Antibody substitutions against chloroplast translation initiation factor IF-1

Target, chloroplastic translation initiation factor IF-1: MKMEKRQNMIELEGLVIEAHPAGFFRVLLDNKKTVLAYISGNIRQNSIRILVGDRVKIELHVCDLTKGRIIHRFRKS

Starting antibody Fv: VH: QVQLQESGPGLVKPSQTLSLTCSFSGFSLSTSANAVGWIRQPSGKGLEWLAHIYYKDLKVYNPSLKSRLTISKDTSKNQVSLKITSVTAADTAVYFCARQDNSYSDLDSWGQGTLVTVSS VL: DIQMTQSTSSLSASVGDRVTITCRASQSILIFLNWYQQKPGKAVKLLIYWASNLHSGVPSRFSGSGSGTDYTLTISSLQQEDFATYFCQQTQDFPYTFGQGTKLEIK

The predicted pose of the binder on its target:
Amino acid sequence: MKMEKRQNMIELEGLVIEAHPAGFFRVLLDNKKTVLAYISGNIRQNSIRILVGDRVKIELHVCDLTKGRIIHRFRKS
Amino acid sequence: QVQLQESGPGLVKPSQTLSLTCSFSGFSLSTSANAVGWIRQPSGKGLEWLAHIYYKDLKVYNPSLKSRLTISKDTSKNQVSLKITSVTAADTAVYFCARQDNSYSDLDSWGQGTLVTVSS
Amino acid sequence: DIQMTQSTSSLSASVGDRVTITCRASQSILIFLNWYQQKPGKAVKLLIYWASNLHSGVPSRFSGSGSGTDYTLTISSLQQEDFATYFCQQTQDFPYTFGQGTKLEIK
């Protein structure tokens, strides 16, 4: 039985604009705010490489909007 | 090694458009490693960030001025331009361009600055 | 917008003194704080990036510390060439913002 979806989490989309050391990225969200984002375990396990210019989906906790987790890389439109 | 130099008009009349050019060497905007930013400083005052331009022409503006700002680049010439429309005396400042190292978001090389005076 | 406050606008000290300059952010900027040195008529110089990392070519008497909202720049033994204005800058979020500056005057 699946657990209830995580409460207090939001998902936003944005553009990766900077690559930082240790697997962090600056993501410019569509609302024009930025977040520091790290890759999720699923992204890492699937050997998905995140590059500057990629569109990504970011998972954020409502209590800490300064850090995000990259959970999906969209196809280049 | 990395060098940036601003050029501008020196004197601009109110309501006109201020045009600035940053010529640089020692790095390129054809890669994701770099961005170029514009920063200004009114006499005796602090620094104000104006805009950044990244490779692939992504542009970010200070929202307090964004309707008046246009940043552009010519990657083959290693030049970045900034235009500010409808200038007033509040736009009198020294204008700097600087390279951002995108690994740390730090402005690790600055031009010497160019003074622009808006005078009626 | 994230406001950066340097509570001291001017500070006097003598050669050889240990000097600290403080910078406070209006919200957490994690560690994304840079320090710059400005001398009249000269290009601005990066000193410290990401709160505590010394930029290449900067003398080891400079150091930075802090996290969250409170940050300091320390000069362990002040030299004559350190007469300048020092600015902090946050890069957590746009617009990037600077502190008002702290002018260090040498007696």
């Amino acid at each position: 039985m699946k657990m209830e979806k995580r409460q207090n989490m939001i998902e936003l989309e944005g553009l990766v604009i900077e690559a930082h050391p240790a697997g962090f990225f600056r993501v410019l969200l569509d609302n024009k705010k930025t977040v520091l984002a790290y890759i999720s375990g699923n992204i890492r396990q699937n050997s998905i490489r995140i590059l500057v210019g990629d569109r990504v989906k970011i998972e954020l906790h409502v209590c800490d909007l300064t850090k995000g987790r990259i959970i999906h890389r969209f196809r280049k439109s | 090694q990395v060098q940036l130099q601003e050029s501008g008009p020196g004197l601009v009349k109110p309501s006109q458009t201020l045009s600035l050019t940053c010529s640089f060497s020692g790095f390129s905007l054809s890669t994701s490693a770099n961005a170029v930013g514009w920063i200004r400083q009114p006499s005796g005052k602090g620094l104000e960030w104006l805009a950044h331009i990244y490779y692939k022409d992504l542009k970010v503006y200070n929202p307090s001025l964004k309707s008046r700002l246009t940043i552009s680049k010519d990657t083959s010439k290693n030049q970045v331009s900034l235009k500010i429309t409808s200038v007033t005396a509040a736009d009198t400042a020294v204008y700097f361009c600087a390279r951002q190292d995108n690994s740390y978001s730090d402005l690790d090389s600055w031009g010497q600055g160019t003074l622009v005076t808006v005078s009626s | 917008d994230i406001q950066m406050t340097q509570s001291t606008s001017s500070l006097s000290a003598s050669v050889g003194d240990r000097v600290t300059i403080t910078c406070r952010a209006s919200q957490s900027i994690l560690i994304f704080l840079n320090w710059y040195q400005q001398k009249p008529g000269k290009a601005v110089k990066l000193l410290i990036y990401w709160a505590s990392n010394l930029h290449s070519g900067v003398p080891s008497r400079f150091s930075g510390s802090g996290s969250g909202t409170d940050y300091t720049l320390t000069i362990s033994s002040l030299q004559q060439e350190d007469f300048a204005t020092y600015f902090c800058q946050q890069t957590q979020d746009f617009p990037y913002t600077f502190g008002q500056g702290t002018k260090l005057e040498i007696k």

Numbering is sequential along each chain; H: and L: mark the antibody's heavy and light chains, and unprefixed residues are the target's. The structures and binding effects described here, however plausible, are predictions rather than measurements.

1. Q: Do H:S32P, H:S105D and L:S28D together cost us anything in binding? A: Yes, predicted binding falls sharply, and no reliable complex emerges. In the starting design, our first baseline, H:S32 rests against V52, H:S105 hydrogen-bonds to E18 and H20, and L:S28 grazes T66. An aspartate near the acidic E18 may be repelled, but the substitutions cannot be judged separately. All are dropped.

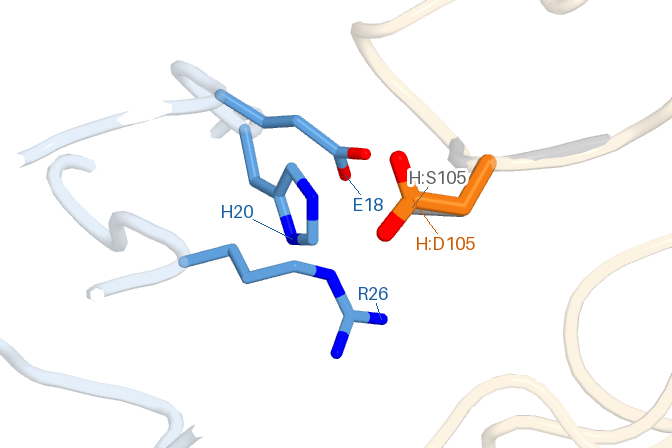
H:S105D is overlaid on the baseline pose, with the old side chain gray, the new one orange, and target E18, H20 and R26 blue. In every panel, a dashed line is a polar contact in that particular model; the text counts only contacts that most of the models share.

2. Q: Does L:F32M compromise recognition of the target? A: No, predicted recognition improves, and this mutant becomes the baseline. In CDR-L1, methionine lies against L36 as phenylalanine did. L:Q92 gains contact with L36 and L:F94 with R26, although hydrogen bonds to T34 and the contact of L:L30 with T66 disappear. The flexible side chain may let its neighbours settle more closely.

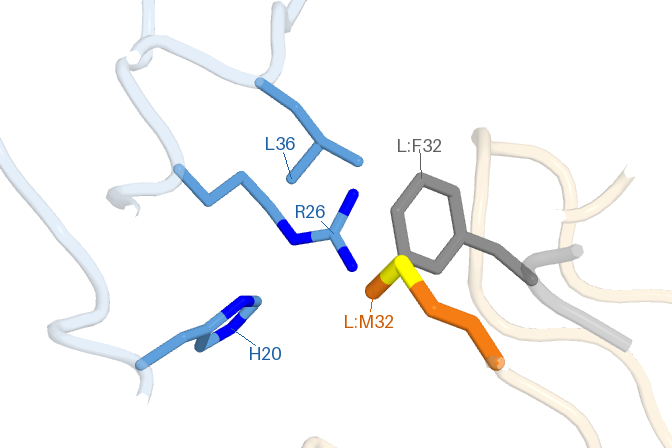
L:F32M is shown with target H20, R26 and L36.

3. Q: Are H:Y54N, H:L58F and L:F94R harmful or helpful to the complex? A: Very harmful in the prediction, which finds no dependable binding position, so the baseline stays. There, H:Y54 covers I17 and hydrogen-bonds to E18, H:L58 meets I17 and L28, and L:F94 lies against R26 and T34. Losing those aromatic rings, or placing arginine beside the positive R26, could be responsible.

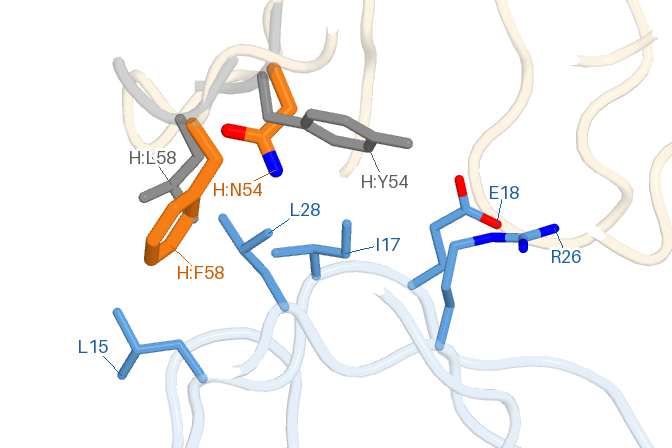
H:L58F and H:Y54N are overlaid on the baseline pose near target L15, I17, E18, R26 and L28.

4. Q: Do H:S32Y, H:A33K and H:S105A strengthen or weaken the complex? A: They are predicted to weaken it greatly and are discarded. The mutant has no convincing placement. Alanine cannot reproduce the side-chain hydrogen bonds from H:S105 to E18, H20 and R26, and tyrosine may crowd V52 where H:S32 fits. H:A33 has no stable contact to lose, though lysine adds bulk and charge.

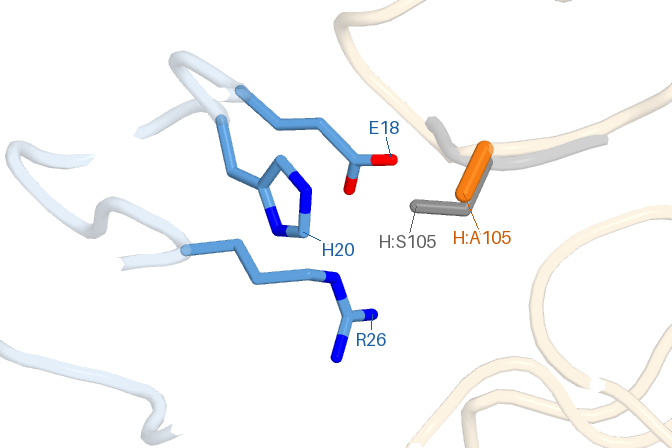
H:S105A is shown with target E18, H20 and R26.

5. Q: Were the binder to carry H:S103P, how would it fare against the baseline? A: Likely far worse, so serine stays. This CDR-H3 serine only skims A19, H20 and P21, whereas proline contacts P21 and hydrogen-bonds through its backbone to H20. L:Y96 also gains a bond to E18. However, H:N102 leaves E18, and H:S105 loses H20 and R26, suggesting that proline's rigidity disturbs the loop.

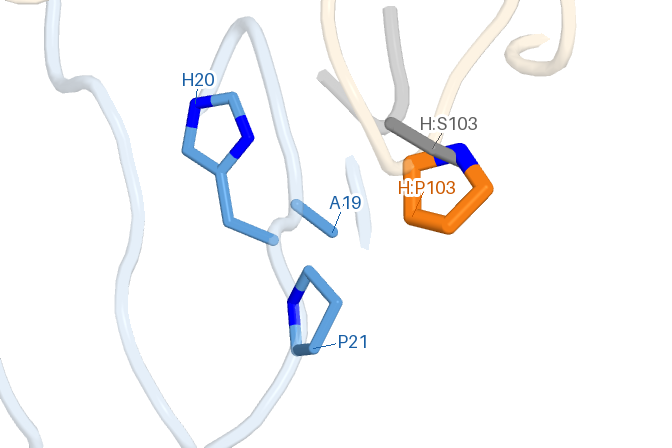
H:S103P appears beside target A19, H20 and P21.

6. Q: Do H:S32L and H:N102L sacrifice binding strength? A: Yes, a great deal of predicted strength, and neither is kept. The antibody shifts: H:L32 meets G53 instead of V52, while H:L102 trades E18 for V52 and a backbone bond with A19. Despite gains elsewhere, H:Y104 loses P21 and H:S105 loses R26. One or both sites may prefer a small polar residue.

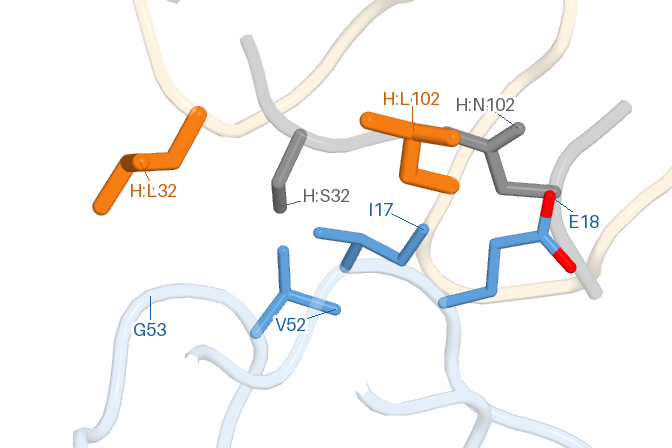
H:N102L and H:S32L are shown with target I17, E18, V52 and G53.

7. Q: Does H:Q100N cost us anything in binding? A: Yes, predicted binding drops, and glutamine stays. Either amide hydrogen-bonds to E18 from this CDR-H3 position, so the contacts do not explain the loss. The shorter asparagine may reach the carboxylate with poorer geometry.

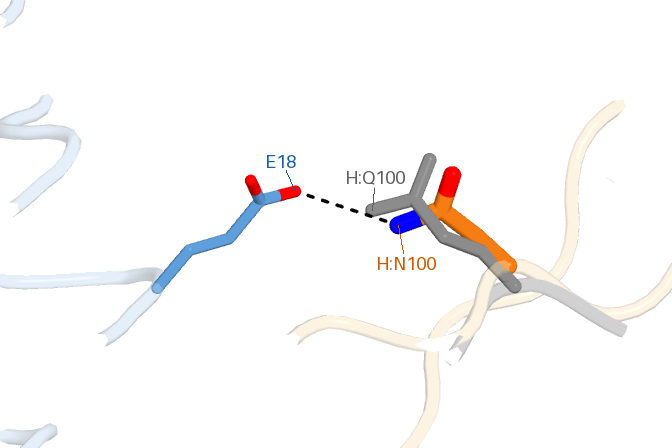
H:Q100N appears beside target E18.

8. Q: Do H:Y55T and H:Q100S compromise recognition? A: Yes, predicted recognition suffers badly, leaving the baseline unchanged. In CDR-H2, H:Y55 leans on V52, which threonine scarcely reaches, and H:S100 loses glutamine's hydrogen bond to E18. H:S105 also releases R26, and L:Q92 leaves L36. Both replacements seem too short, though their shares of the loss are unknown.

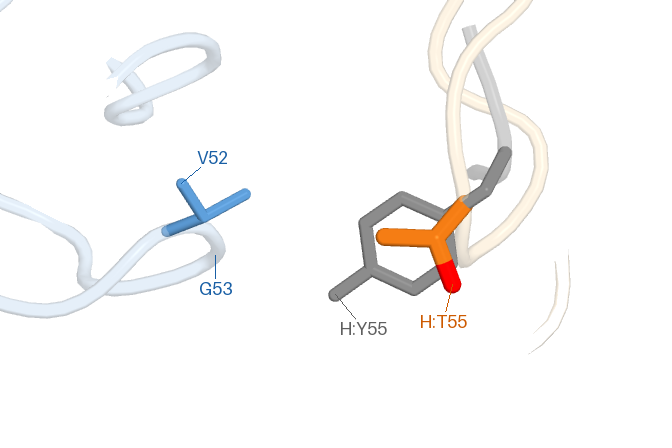
H:Y55T is shown with target V52 and G53.

9. Q: Is H:N102I harmful or helpful to the complex? A: It is predicted to be very harmful and is dropped. Isoleucine sits against E18 as asparagine does, and L:Y96 gains a hydrogen bond to E18, but H:S105 loses its bond to R26. A branched, nonpolar side chain may be a poor neighbour for the charged E18, or may distort CDR-H3.

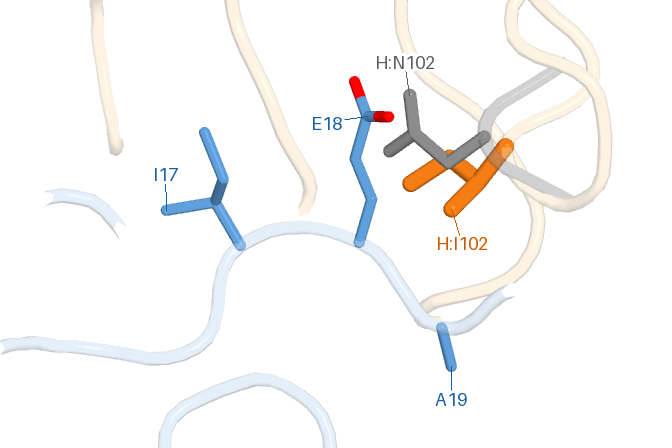
H:N102I appears with target I17, E18 and A19.

10. Q: Does L:Q92K strengthen or weaken the complex? A: Neither, by prediction, so the baseline stands. Lysine gives up glutamine's contact with L36 but keeps the hydrogen bond to R26. That bond comes from the CDR-L3 backbone, which probably explains why the side chain can vary.

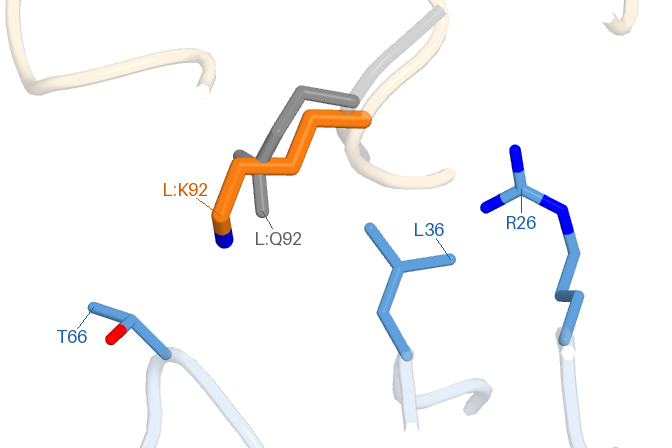
L:Q92K is shown with target R26, L36 and T66.

11. Q: Were the binder to carry H:L58I and L:Q92L, how would it fare against the baseline? A: Likely better, and both are carried forward. In CDR-H2, H:I58 keeps L28 but leaves I17, while L:L92 keeps the backbone bond to R26 but leaves L36. The antibody repositions, bringing H:Y55 onto L15 and forming hydrogen bonds from H:S32 to the V52 backbone and between the H:N102 and A19 backbones. H:N102 and H:S105 lose E18, and H:Y104 loses P21. The new fit may explain the gain, but neither substitution can be credited alone.

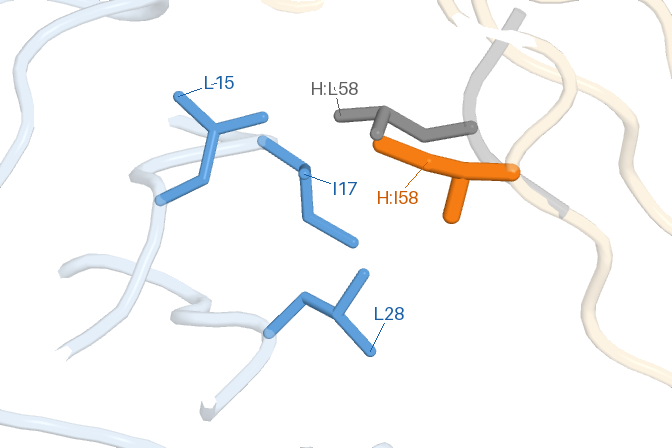
H:L58I appears with target L15, I17 and L28.

12. Q: Do H:Y55S, L:T91Q and L:D93Y sacrifice binding strength? A: Yes, computed strength falls steeply, and all are discarded. H:S55 loses tyrosine's contact with L15, while L:Q91 retains the backbone bond to R26. L:D93 only brushes R26, but its replacement settles on L36, as does L:L92. Meanwhile L:M32 loses F24 and L36, and H:S105 loses H20. The bulkier CDR-L3 may displace useful methionine packing.

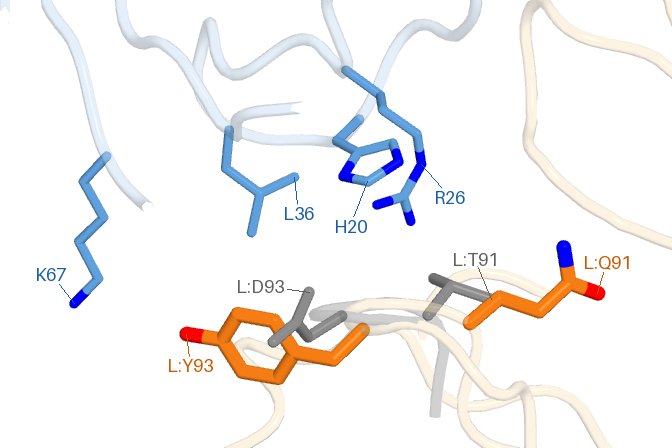
L:T91Q and L:D93Y are shown with target H20, R26, L36 and K67.

13. Q: Does H:Y55W cost us anything in binding? A: No cost; predicted binding holds about level, and the baseline keeps tyrosine. Tyrosine contacts L15, whereas tryptophan spreads across L15, I17, V52 and G53. The larger ring appears to suit this nonpolar patch, yet the wider contact brings no clear gain here.

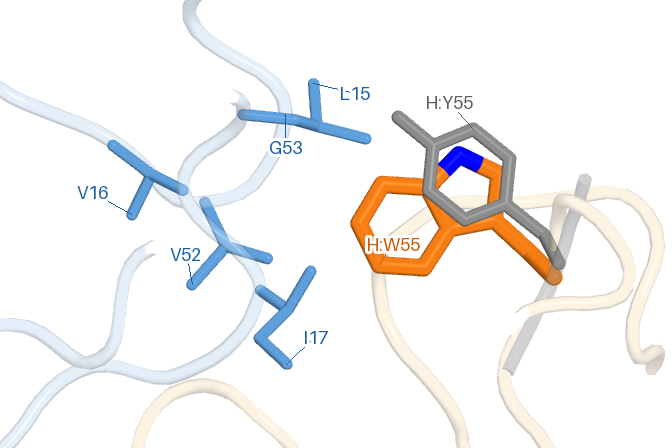
H:Y55W appears with target L15, V16, I17, V52 and G53.

14. Q: Does H:N102L alone compromise recognition? A: Yes, severely in the prediction, so asparagine stays. Leucine preserves the backbone bond with A19 and the contact with V52, but H:Y55 loses its packing against L15, and L:Y96 against E18. Taken with mutant 9, this suggests that the compact amide supports a loop shape that aliphatic replacements do not.

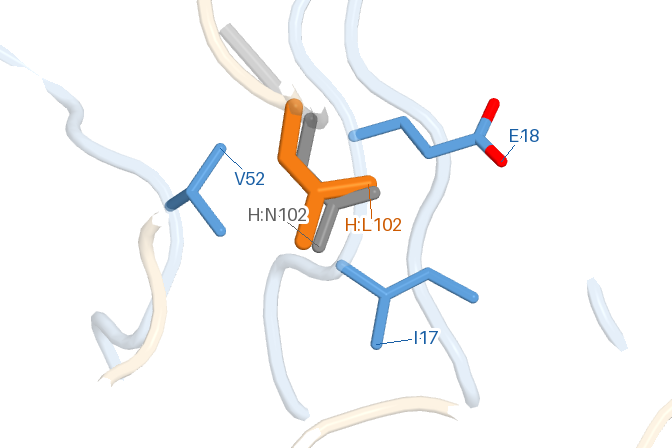
H:N102L is shown with target I17, E18 and V52.

15. Q: Are H:Y55W, H:D106I and L:I31N harmful or helpful to the complex? A: Helpful, by prediction, and this mutant becomes the baseline. H:W55 again extends from L15 to I17, V52 and G53. Neither H:D106 nor H:I106, in CDR-H3, holds a lasting target contact, and L:N31, in CDR-L1, loosens isoleucine's contact with P21. Since tryptophan alone is roughly neutral, at least one companion probably contributes, but the contacts do not show how.

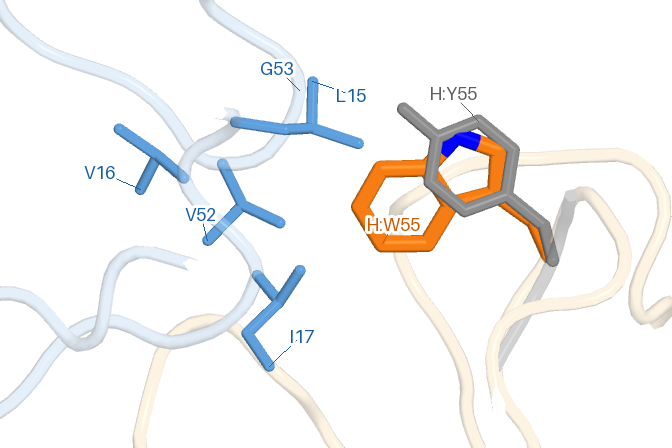
H:Y55W is shown among target L15, V16, I17, V52 and G53.

16. Q: Does the reversal H:W55Y strengthen or weaken the complex? A: It weakens the modelled complex, so tryptophan stays. Tyrosine merely grazes L15 and G53 and gives up I17 and V52. L:M32 also loses P21, though L:F94 gains T34. Compared with mutant 13, this suggests that the value of tryptophan depends on the surrounding sequence.

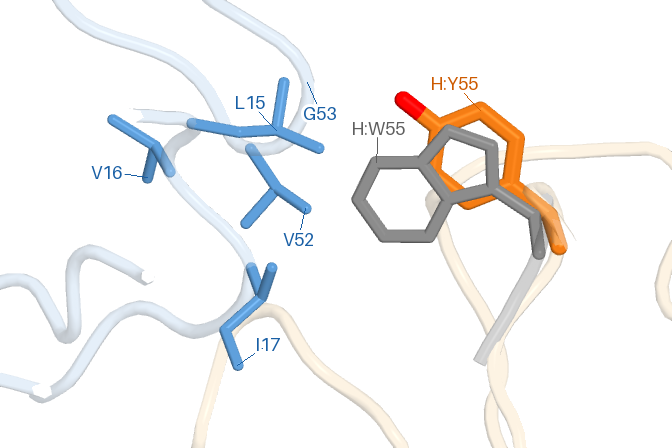
H:W55Y appears with target L15, V16, I17, V52 and G53.

17. Q: Were the binder to carry H:I58Y, how would it fare against the baseline? A: Likely on par, and isoleucine is retained. Both side chains rest on L28, and H:K56 gains a contact with L15 in the mutant. This position seems to have room for either an aliphatic or an aromatic group.

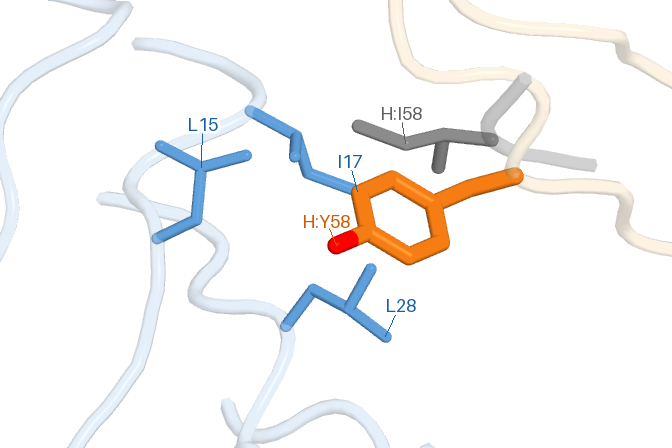
H:I58Y is shown with target L15, I17 and L28.

18. Q: Do H:W55Y and H:S105G sacrifice binding strength? A: Yes, predicted strength declines, and neither is kept. Tyrosine again only brushes L15 and G53. Glycine maintains a bond to the A19 backbone but loses serine's bond to H20. L:M32 leaves P21 and F24, and L:W50 moves from H20 to A22. Because H:W55Y is unfavorable alone, the effect of glycine is unclear.

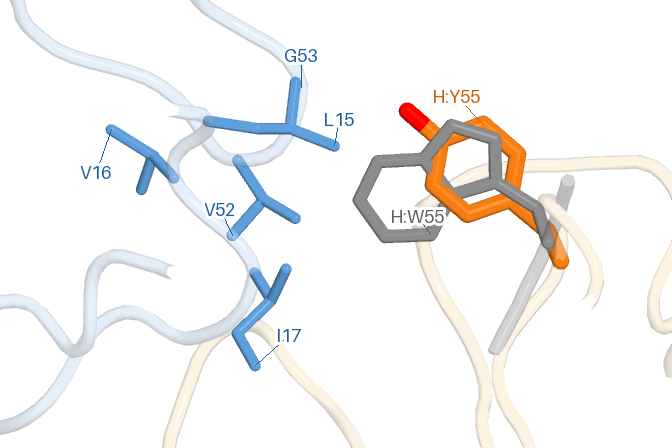
H:W55Y is shown among target L15, V16, I17, V52 and G53.

The best design overall is mutant 15, predicted to bind far better than the start. It carries H:Y55W, H:L58I, H:D106I, L:I31N, L:F32M and L:Q92L.

Final sequence: VH: QVQLQESGPGLVKPSQTLSLTCSFSGFSLSTSANAVGWIRQPSGKGLEWLAHIYWKDIKVYNPSLKSRLTISKDTSKNQVSLKITSVTAADTAVYFCARQDNSYSILDSWGQGTLVTVSS VL: DIQMTQSTSSLSASVGDRVTITCRASQSILNMLNWYQQKPGKAVKLLIYWASNLHSGVPSRFSGSGSGTDYTLTISSLQQEDFATYFCQQTLDFPYTFGQGTKLEIK

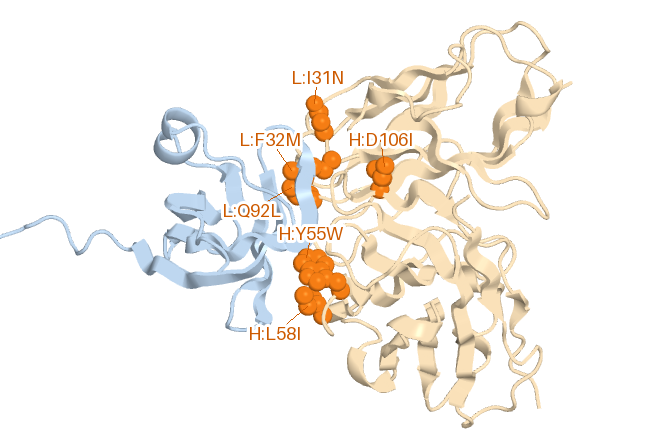
The final complex has the target pale blue, the binder pale orange, and side chains that differ from the start as orange spheres.

Against this target, the predictions favor nonpolar cover around a polar centre. The cover comes from a broad aromatic, H:W55, over L15, I17, V52 and G53, a flexible L:M32 against H20, P21, F24 and L36, and L:W50 on H20 and P21. At the centre, E18 takes hydrogen bonds from H:Y54, L:Y96 and the long amide of H:Q100. R26 is held by the aromatic L:F94 and L:Y96 and the backbones of L:T91 and L:L92. The small polar H:S32, H:N102 and H:S105 engage the target backbone at V52 and A19.

The side chains at H:I58 and L:L92 appear more forgiving. The predictions argue against shortening H:Q100, replacing H:N102 with leucine or isoleucine, putting proline at H:S103, or shrinking H:W55 in the final design.